Editing a minibinder against a GerMN domain-containing protein

The surface covered by the binder lay across several strands and the adjoining loops of a GerMN domain-containing protein from Micromonospora. It offered a mixture of hydrophobic side chains, threonines and charged groups.

Target sequence: MTVGPSGCDSIPGRFAYVHLLQWATDTAIAGNSTTTRIVLFEEQRWRADDASGRVVRSRYPDGNQPTDDSTYYPGELDGPIGPIAADPAALNANIDATQPRFLGPTSVIRGLVSLLGWRTPNQAARTAVLTVLRDTPGITYHGSVTDRAGRTGIGVSATSDDIRFLLILNPTTGELLAYERAALTPPPGSDRTGPLVDDYQLFLVHTRADSSSNS

Starting binder, 63 residues: MYEIELLNEEELSEEDLELAEEYIKMLRLFADLLTNPDPSPTVIVESSKGIDYIFNVKKIEED

In silico complex, binder last:
């Protein structure tokens, strides 16, 4: 199981650079109606192999000043030190360091998001991701799925306790396009509504950069 | 197809109303999520200045 090359595979740099939009919702039920309160963030992530980096987070689209602009010394960013592993067994160890795989397929998906959302994997590492997903019992393949930027990818998901965790991957390169967390059953005490997406991450750019001081 | 209507236009300044079109573009990006299962929810977008923009987002179905 392999994926094709990406333009980012030839780009050098100290930092993995990830640019994303994040949709976070808070839904309130008042009588017979549903009111959804949303906050949309734009986030830029720089992560070096030694877990140093920078995170810039802003309200989107009107945030002229960041709500967070933090610089991290070596070891300060969460997750495994070093590049994301290109061997499936080593990748499984990376996942376990963030989300124990023995807890089920939703932990595998959450672990992959915590790795892929902060790093720019090379072609071999992206292939290893597909191998891990293929070999994980309980992963559902959805075939063709369109993300909120209109990009078509391959959807893979896992569900536990009526919460579905979905990844959308570029069908040619295996690059992460989107992540979705959806509560499939209304919250306890609710007498309305069906599935609610309460976290959506739309990954716009994965590349590498030598500096975290320019956007 | 989706219709998006700003409900609190009268409560916003002319300066604040200029952002409404940008929020409408944003809401179209997520309209599928917003209109499921309620096809016509009230959606509140809070600006960076803490000002609430109150919209109705309505899914228009064709037979």
């Amino acid at each position: 199981m392999t994926v094709g090359p990406s333009g980012c595979d030839s780009i050098p740099g100290r930092f993995a650079y990830v640019h994303l939009l994040q949709w976070a919702t808070d839904t309130a039920i008042a009588g017979n109606s549903t009111t959804t309160r949303i906050v949309l963030f734009e986030e830029q992530r720089w992560r070096a192999d030694d877990a140093s980096g920078r995170v810039v987070r802003s309200r989107y689209p009107d945030g002229n000043q960041p709500t967070d602009d933090s610089t991290y010394y070596p070891g300060e960013l969460d997750g495994p030190i070093g590049p994301i592993a290109a061997d499936p067994a080593a990748l499984n160890a990376n996942i376990d360091a963030t989300q124990p795989r023995f807890l089920g397929p939703t932990s595998v998906i959450r672990g992959l998001v915590s790795l892929l959302g902060w790093r720019t994997p090379n072609q071999a590492a992206r292939t290893a991701v597909l191998t891990v997903l293929r070999d994980t019992p309980g992963i559902t393949y959805h075939g063709s799925v369109t993300d909120r930027a209109g990009r078509t990818g391959i959807g893979v998901s896992a569900t536990s306790d009526d919460i579905r965790f979905l990844l959308i991957l570029n069908p040619t390169t295996g690059e992460l396009l989107a992540y979705e967390r959806a509560a499939l059953t209304p919250p306890p005490g609710s007498d309305r509504t069906g599935p609610l997406v309460d976290d959506y991450q739309l990954f716009l750019v994965h590349t590498r950069a030598d500096s975290s001081s320019n956007s | 197809m989706y219709e998006i209507e700003l409900l609190n236009e009268e409560e916003l300044s002319e300066e604040d109303l200029e952002l409404a079109e940008e929020y409408i573009k944003m809401l179209r990006l997520f309209a599928d999520l917003l209109t499921n299962p309620d096809p016509s929810p009230t959606v509140i977008v809070e600006s960076s200045k803490g000002i609430d923009y109150i919209f109705n987002v309505k899914k228009i179905e064709e037979d």

All structures and binding outcomes described here were computed, and none was measured. Each mutant was built on the best design so far, called the template, and compared with it. Edits always refer to binder residues.

Mutant 1. Following T35->V, the target was predicted to be bound better than by the starting design, which could not be placed on it with confidence. The edit replaced a hydroxyl with a methyl group at the end of the binder's helix. V35 made no consistent contact with the target, so contacts did not explain the gain. This mutant became the template.

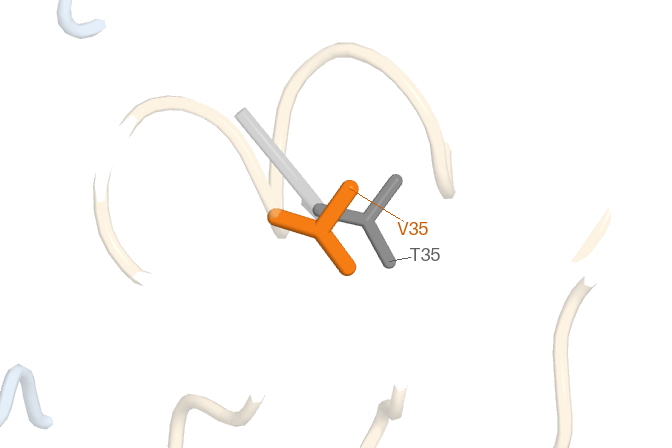
The T35->V edit, with no target residue near enough to draw; close-ups show old side chains in gray, new ones in orange and target residues in blue. In every panel, a dashed line is a polar contact in that particular model; a bond that most other predictions lack is treated as absent in the text.

Mutant 2. With Y23->E, M26->R, F30->M and N36->L in place, the binder was predicted to underperform the template by a wide margin. In the template's helix, Y23 had rested against target L40 and P61 and hydrogen-bonded to D62. Binder M26 had met target W23, L40 and Y60, while F30 had met target W23, R148 and Y200. Binder N36, in the following loop, had only grazed the target. The mutant had no reliable placement. Putting charges on a largely hydrophobic face was a plausible cause, though no single edit could be blamed.

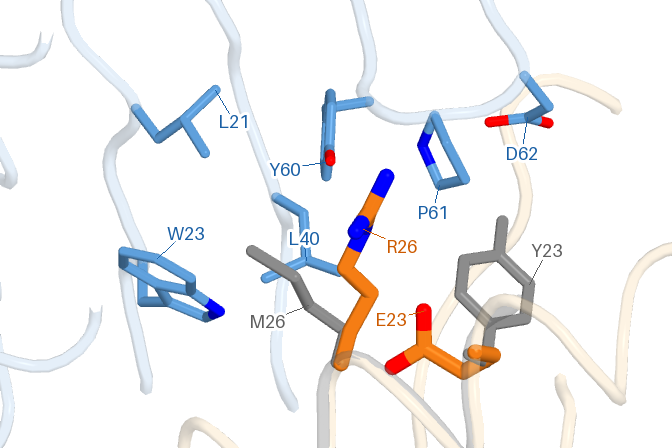
M26->R and Y23->E laid onto the earlier pose, near target L21, W23, L40, Y60, P61 and D62.

Mutant 3. Our model estimated that L27->M diminished binding. In the helix, L27 had only brushed target I38, yet with methionine the binding mode became uncertain. So light a contact did little to explain the loss. Perhaps the branched leucine supported the binder's own fold better than the more flexible methionine.

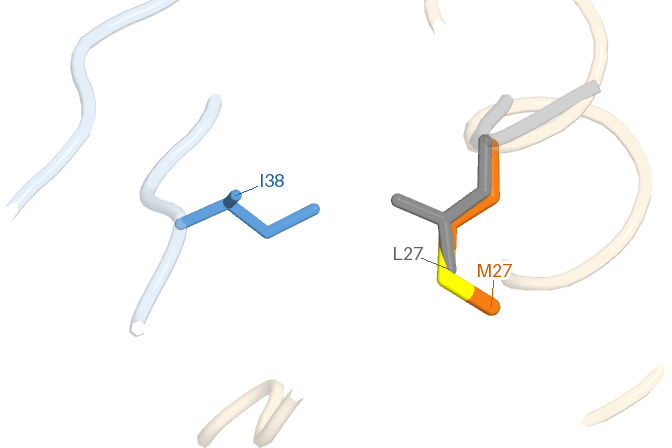
L27->M beside target I38.

Mutant 4. Against the target, the N36->A form was predicted to perform better than the template. N36 had made glancing contact with target P195 and L196. With alanine, the binder's backbone at this position hydrogen-bonded to target T193 and G194, and neighboring binder P37 also bonded to T193. The smaller side chain probably let the two loops approach more closely. The edit was carried forward.

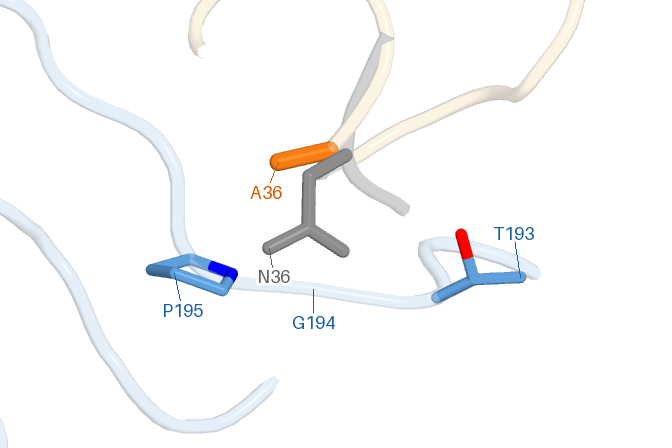
N36->A beside target T193, G194 and P195.

Mutant 5. Following M26->F, the target was expected to be bound about as well as by the template. Methionine had lain against target L40 and Y60, whereas phenylalanine lay against L40 and W23. Elsewhere, binder L19, Y23 and E46 gained contacts while L34, P41 and S48 lost some. The patch seemed to accept either hydrophobic side chain, and the template stayed unchanged.

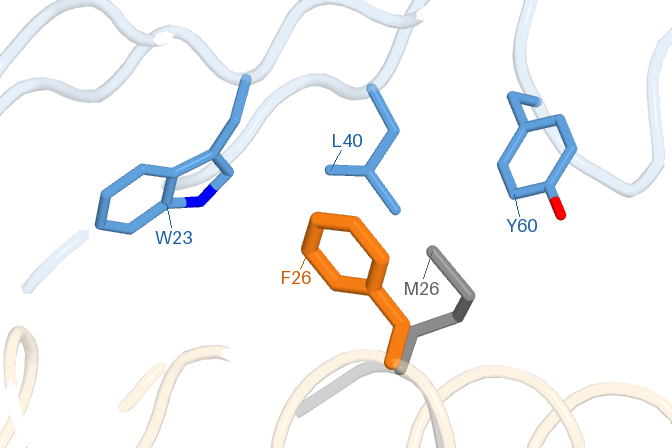
M26->F among target W23, L40 and Y60.

Mutant 6. With F30->P in place, the binder fell far short of the template in the prediction. The phenylalanine ring had nestled against target W23, R148 and Y200, and the mutant could not be positioned reliably. Proline removed that ring and also lacked the backbone NH that a helix uses for hydrogen bonding. Either loss could have been responsible.

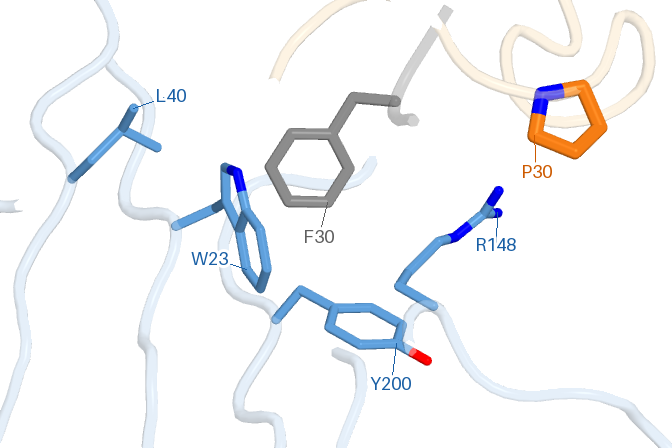
F30->P laid onto the earlier pose, near target W23, L40, R148 and Y200.

Mutant 7. Our model estimated that T42->V weakened binding. T42, in the binder's second strand, had formed backbone hydrogen bonds with target T34 and T36 and leaned on target T35. With valine, no dependable complex emerged. Valine has nearly the same shape and can make the same backbone bonds, so the hydroxyl may have mattered beside these polar threonines, although the contacts showed no specific role for it.

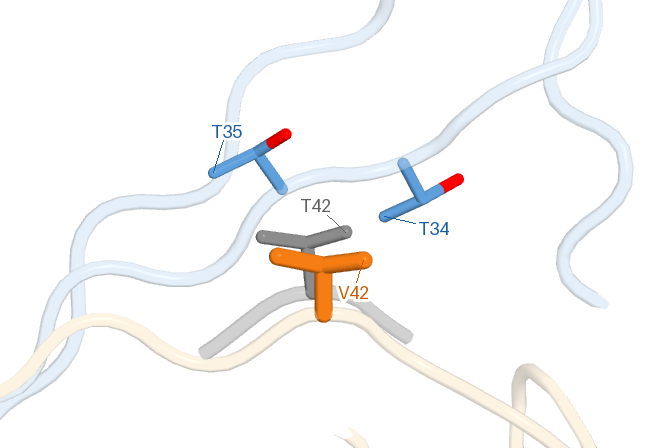
T42->V beside target T34 and T35.

Mutant 8. The I44->V form was predicted to perform on a par with the template. Valine kept this strand position's backbone hydrogen bonds to target T36 and I38 and its contact with R37, but no longer reached target T35. Binder L19 and Y23 gained contacts, while P37 lost its bonds to target T193. Strand pairing apparently tolerated the shorter branched side chain, but the edit was not kept.

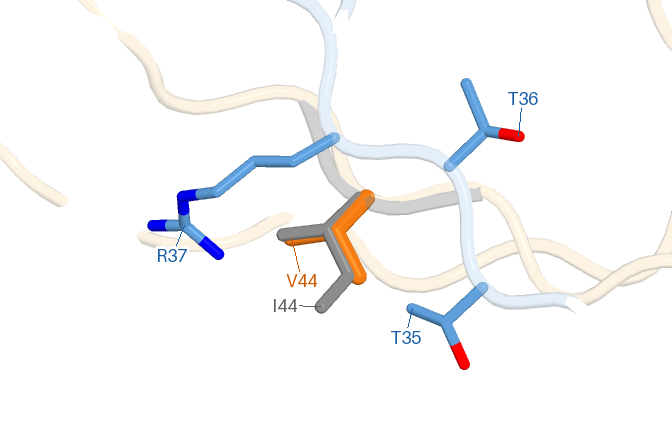
I44->V beside target T35, T36 and R37.

Mutant 9. Following M26->F and K59->E together, the target was predicted to be bound better than by the template. F26 met target L40 and Y60, as methionine had. In the binder's third strand, K59 had made no lasting contact, whereas E59 lightly touched target R192. Other contacts shifted: binder E46 gained backbone pairing with target I38, and A36 lost its bonds to target T193 and G194. Since M26->F alone had been neutral, the gain probably came from K59->E or from the combination, with an acid suiting the nearby arginine better than a lysine did. Both edits entered the template.

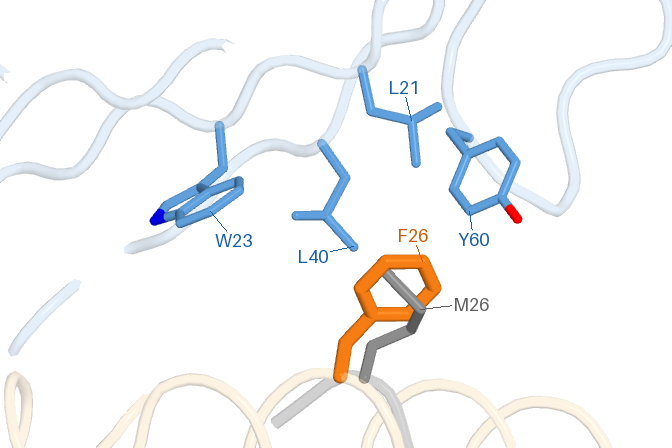
M26->F among target L21, W23, L40 and Y60.

Mutant 10. With S47->N in place, the binder was predicted to underperform the template. Both residues, at the end of the second strand, hydrogen-bonded to target R59 through their backbone. The losses were next door, where binder E46 stopped pairing with target I38 and S48 lost contact with target D62. In this template, the larger side chain may have nudged the strand's end out of position.

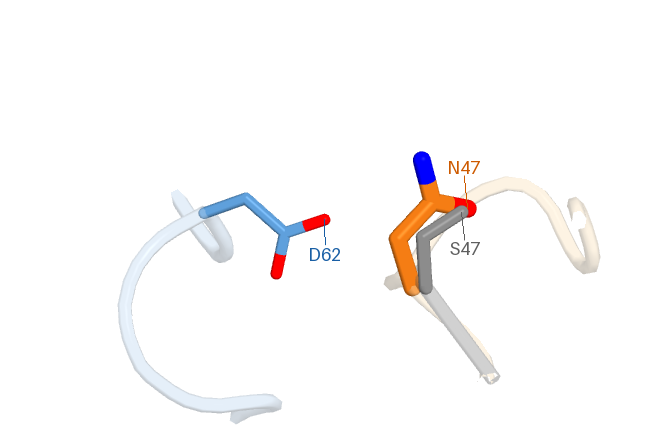
S47->N beside target D62.

Mutant 11. Our model estimated that E22->M with E46->H sharply diminished binding. E22, in the helix, had only skimmed target P61. E46, in the second strand, had formed a salt bridge with target R37 and a backbone bond with I38. The mutant had no trustworthy placement. Losing an acid beside the arginine might have contributed, but the edits were not tested separately.

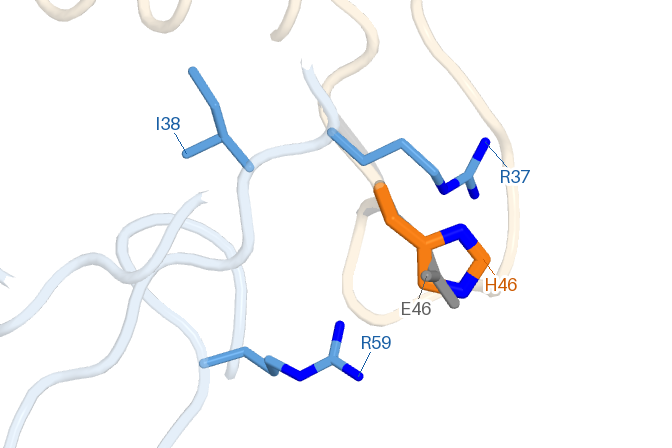
E46->H near target R37, I38 and R59.

Mutant 12. The form carrying P37->V, P41->V, V45->M and D52->E was predicted to perform better than the template. In the loop, V37 kept proline's contacts with target P187 and S190. In the second strand, V41 and M45 sat firmly against target T34 and I38 respectively, where their predecessors had made only light contact. E52 preserved the third strand's salt bridge with target R37, and binder F26 now reached target I38. Binder D38 lost a hydrogen bond, and E46 lost both its backbone pairing and its salt bridge, so that bridge was not indispensable here. Fuller packing along the strand may have outweighed these losses, though no edit could be credited alone. All four were kept.

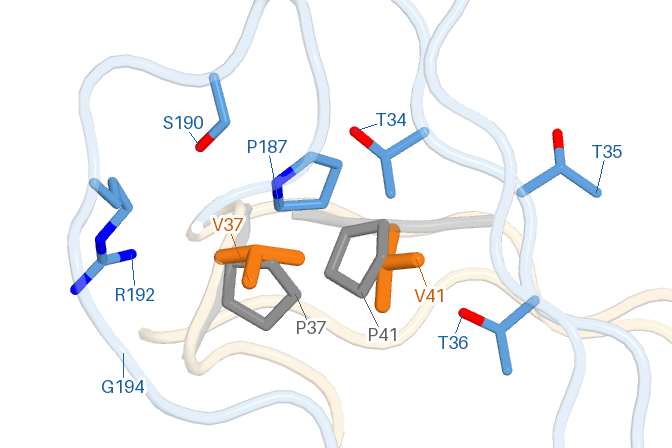
P37->V and P41->V near target T34, T35, T36, P187, S190, R192 and G194.

Mutant 13. Following L33->S, the target was expected to be bound better than by the template. Late in the helix, L33 had pressed against target R148 and V197. Serine still touched V197 and added a hydrogen bond to its backbone. Binder F30 gained contacts with target T25 and V197, and binder L34 with target T36. A small polar side chain seemingly let the helix settle closer while securing it. This mutant became the template.

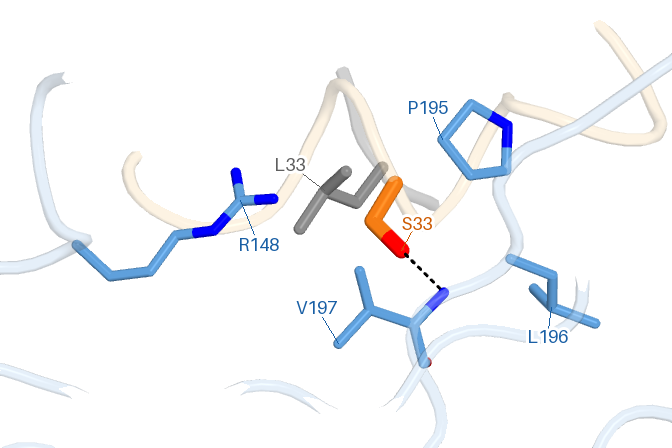
L33->S beside target R148, P195, L196 and V197.

Mutant 14. With E22->K in place, the binder roughly matched the template in predicted binding. Lysine lay more fully against target P61 than glutamate had, without a clear benefit. Tolerance of a charge reversal suggested that this helix position lay at the rim of the interface. The edit was not retained.

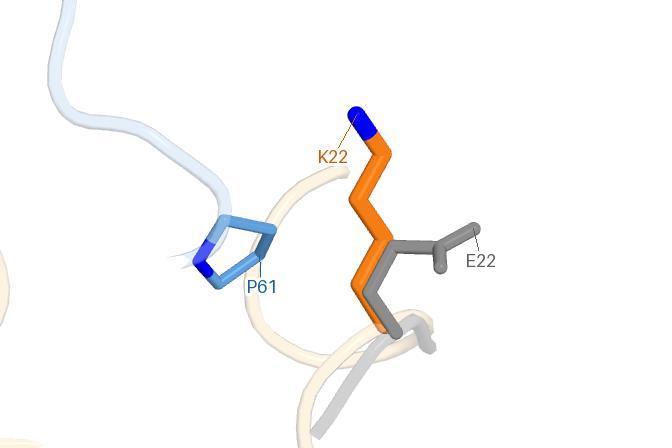
E22->K beside target P61.

Mutant 15. Our model estimated that S33->G greatly diminished binding. Glycine lost the hydrogen bond to target V197 and only grazed P195, L196 and V197, although binder F30 gained contact with target I38. Smallness alone therefore did not seem to explain serine's advantage over leucine. Its hydroxyl probably mattered, and glycine may also have loosened the helix.

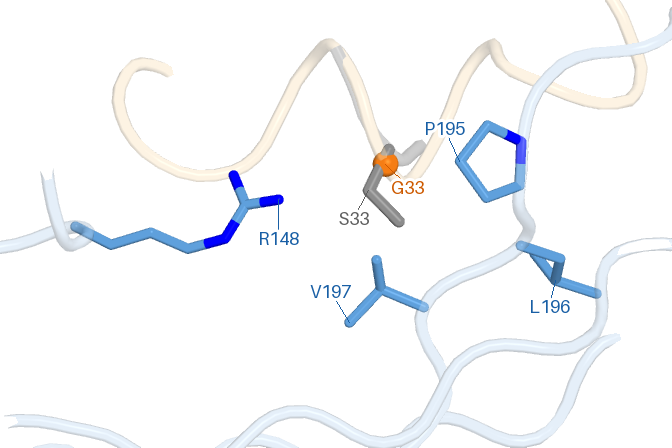
S33->G beside target R148, P195, L196 and V197.

Mutant 16. On the current template, the S47->N form was predicted to perform about equally well. Serine and asparagine both made faint contact with target R59 and D62, and binder Y23 gained contact with target P61. The same edit had been unfavorable in mutant 10, so its effect appeared to depend on the surrounding design. It was not kept.

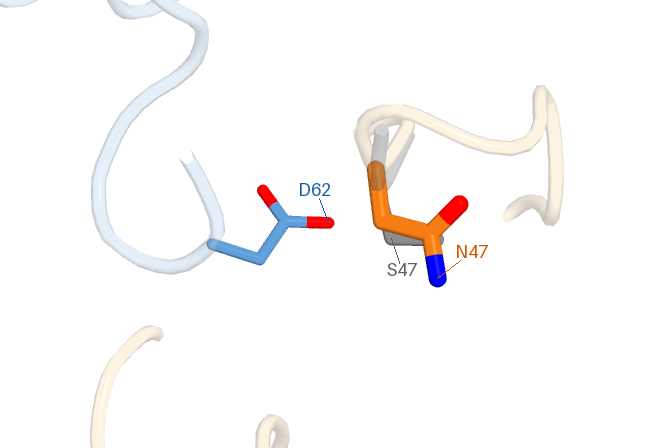
S47->N beside target D62.

The best design overall was mutant 13, which carried M26->F, L33->S, T35->V, N36->A, P37->V, P41->V, V45->M, D52->E and K59->E. It had a confidently modelled interface and was predicted to bind far better than the starting design.

Final sequence: MYEIELLNEEELSEEDLELAEEYIKFLRLFADSLVAVDPSVTVIMESSKGIEYIFNVKEIEED

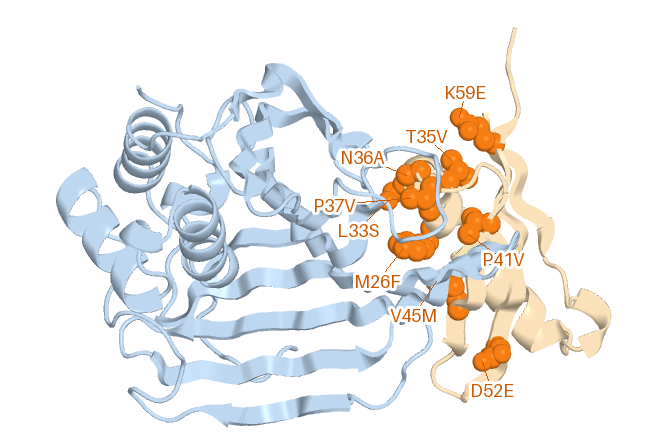
The final complex, with the target in pale blue, the binder in pale orange and side chains that differ from the start as orange spheres.

For this target, the predictions favored a helix with large hydrophobic side chains at binder positions 26 and 30, covering target W23, I38, L40 and V197. Methionine or phenylalanine served at 26, and phenylalanine was the best residue seen at 30. At 33, they favored a small hydrogen-bonding serine facing the backbone of target V197, followed by valine at 35 and a compact alanine at 36, near the target loop around G194.

They also favored a binder strand paired with target T34 to I38, with threonine at 42, isoleucine or valine at 44, and hydrophobic neighbors such as V41 and M45. Acids complemented the target's arginines: in the final model, binder D32, E52 and E59 formed salt bridges with target R148, R37 and R192 respectively.

The predictions argued against proline at binder position 30, glycine at 33, methionine at 27 and valine at 42. Less certainly, because those edits came in groups, they also argued against charges at 23 and 26 and histidine at 46.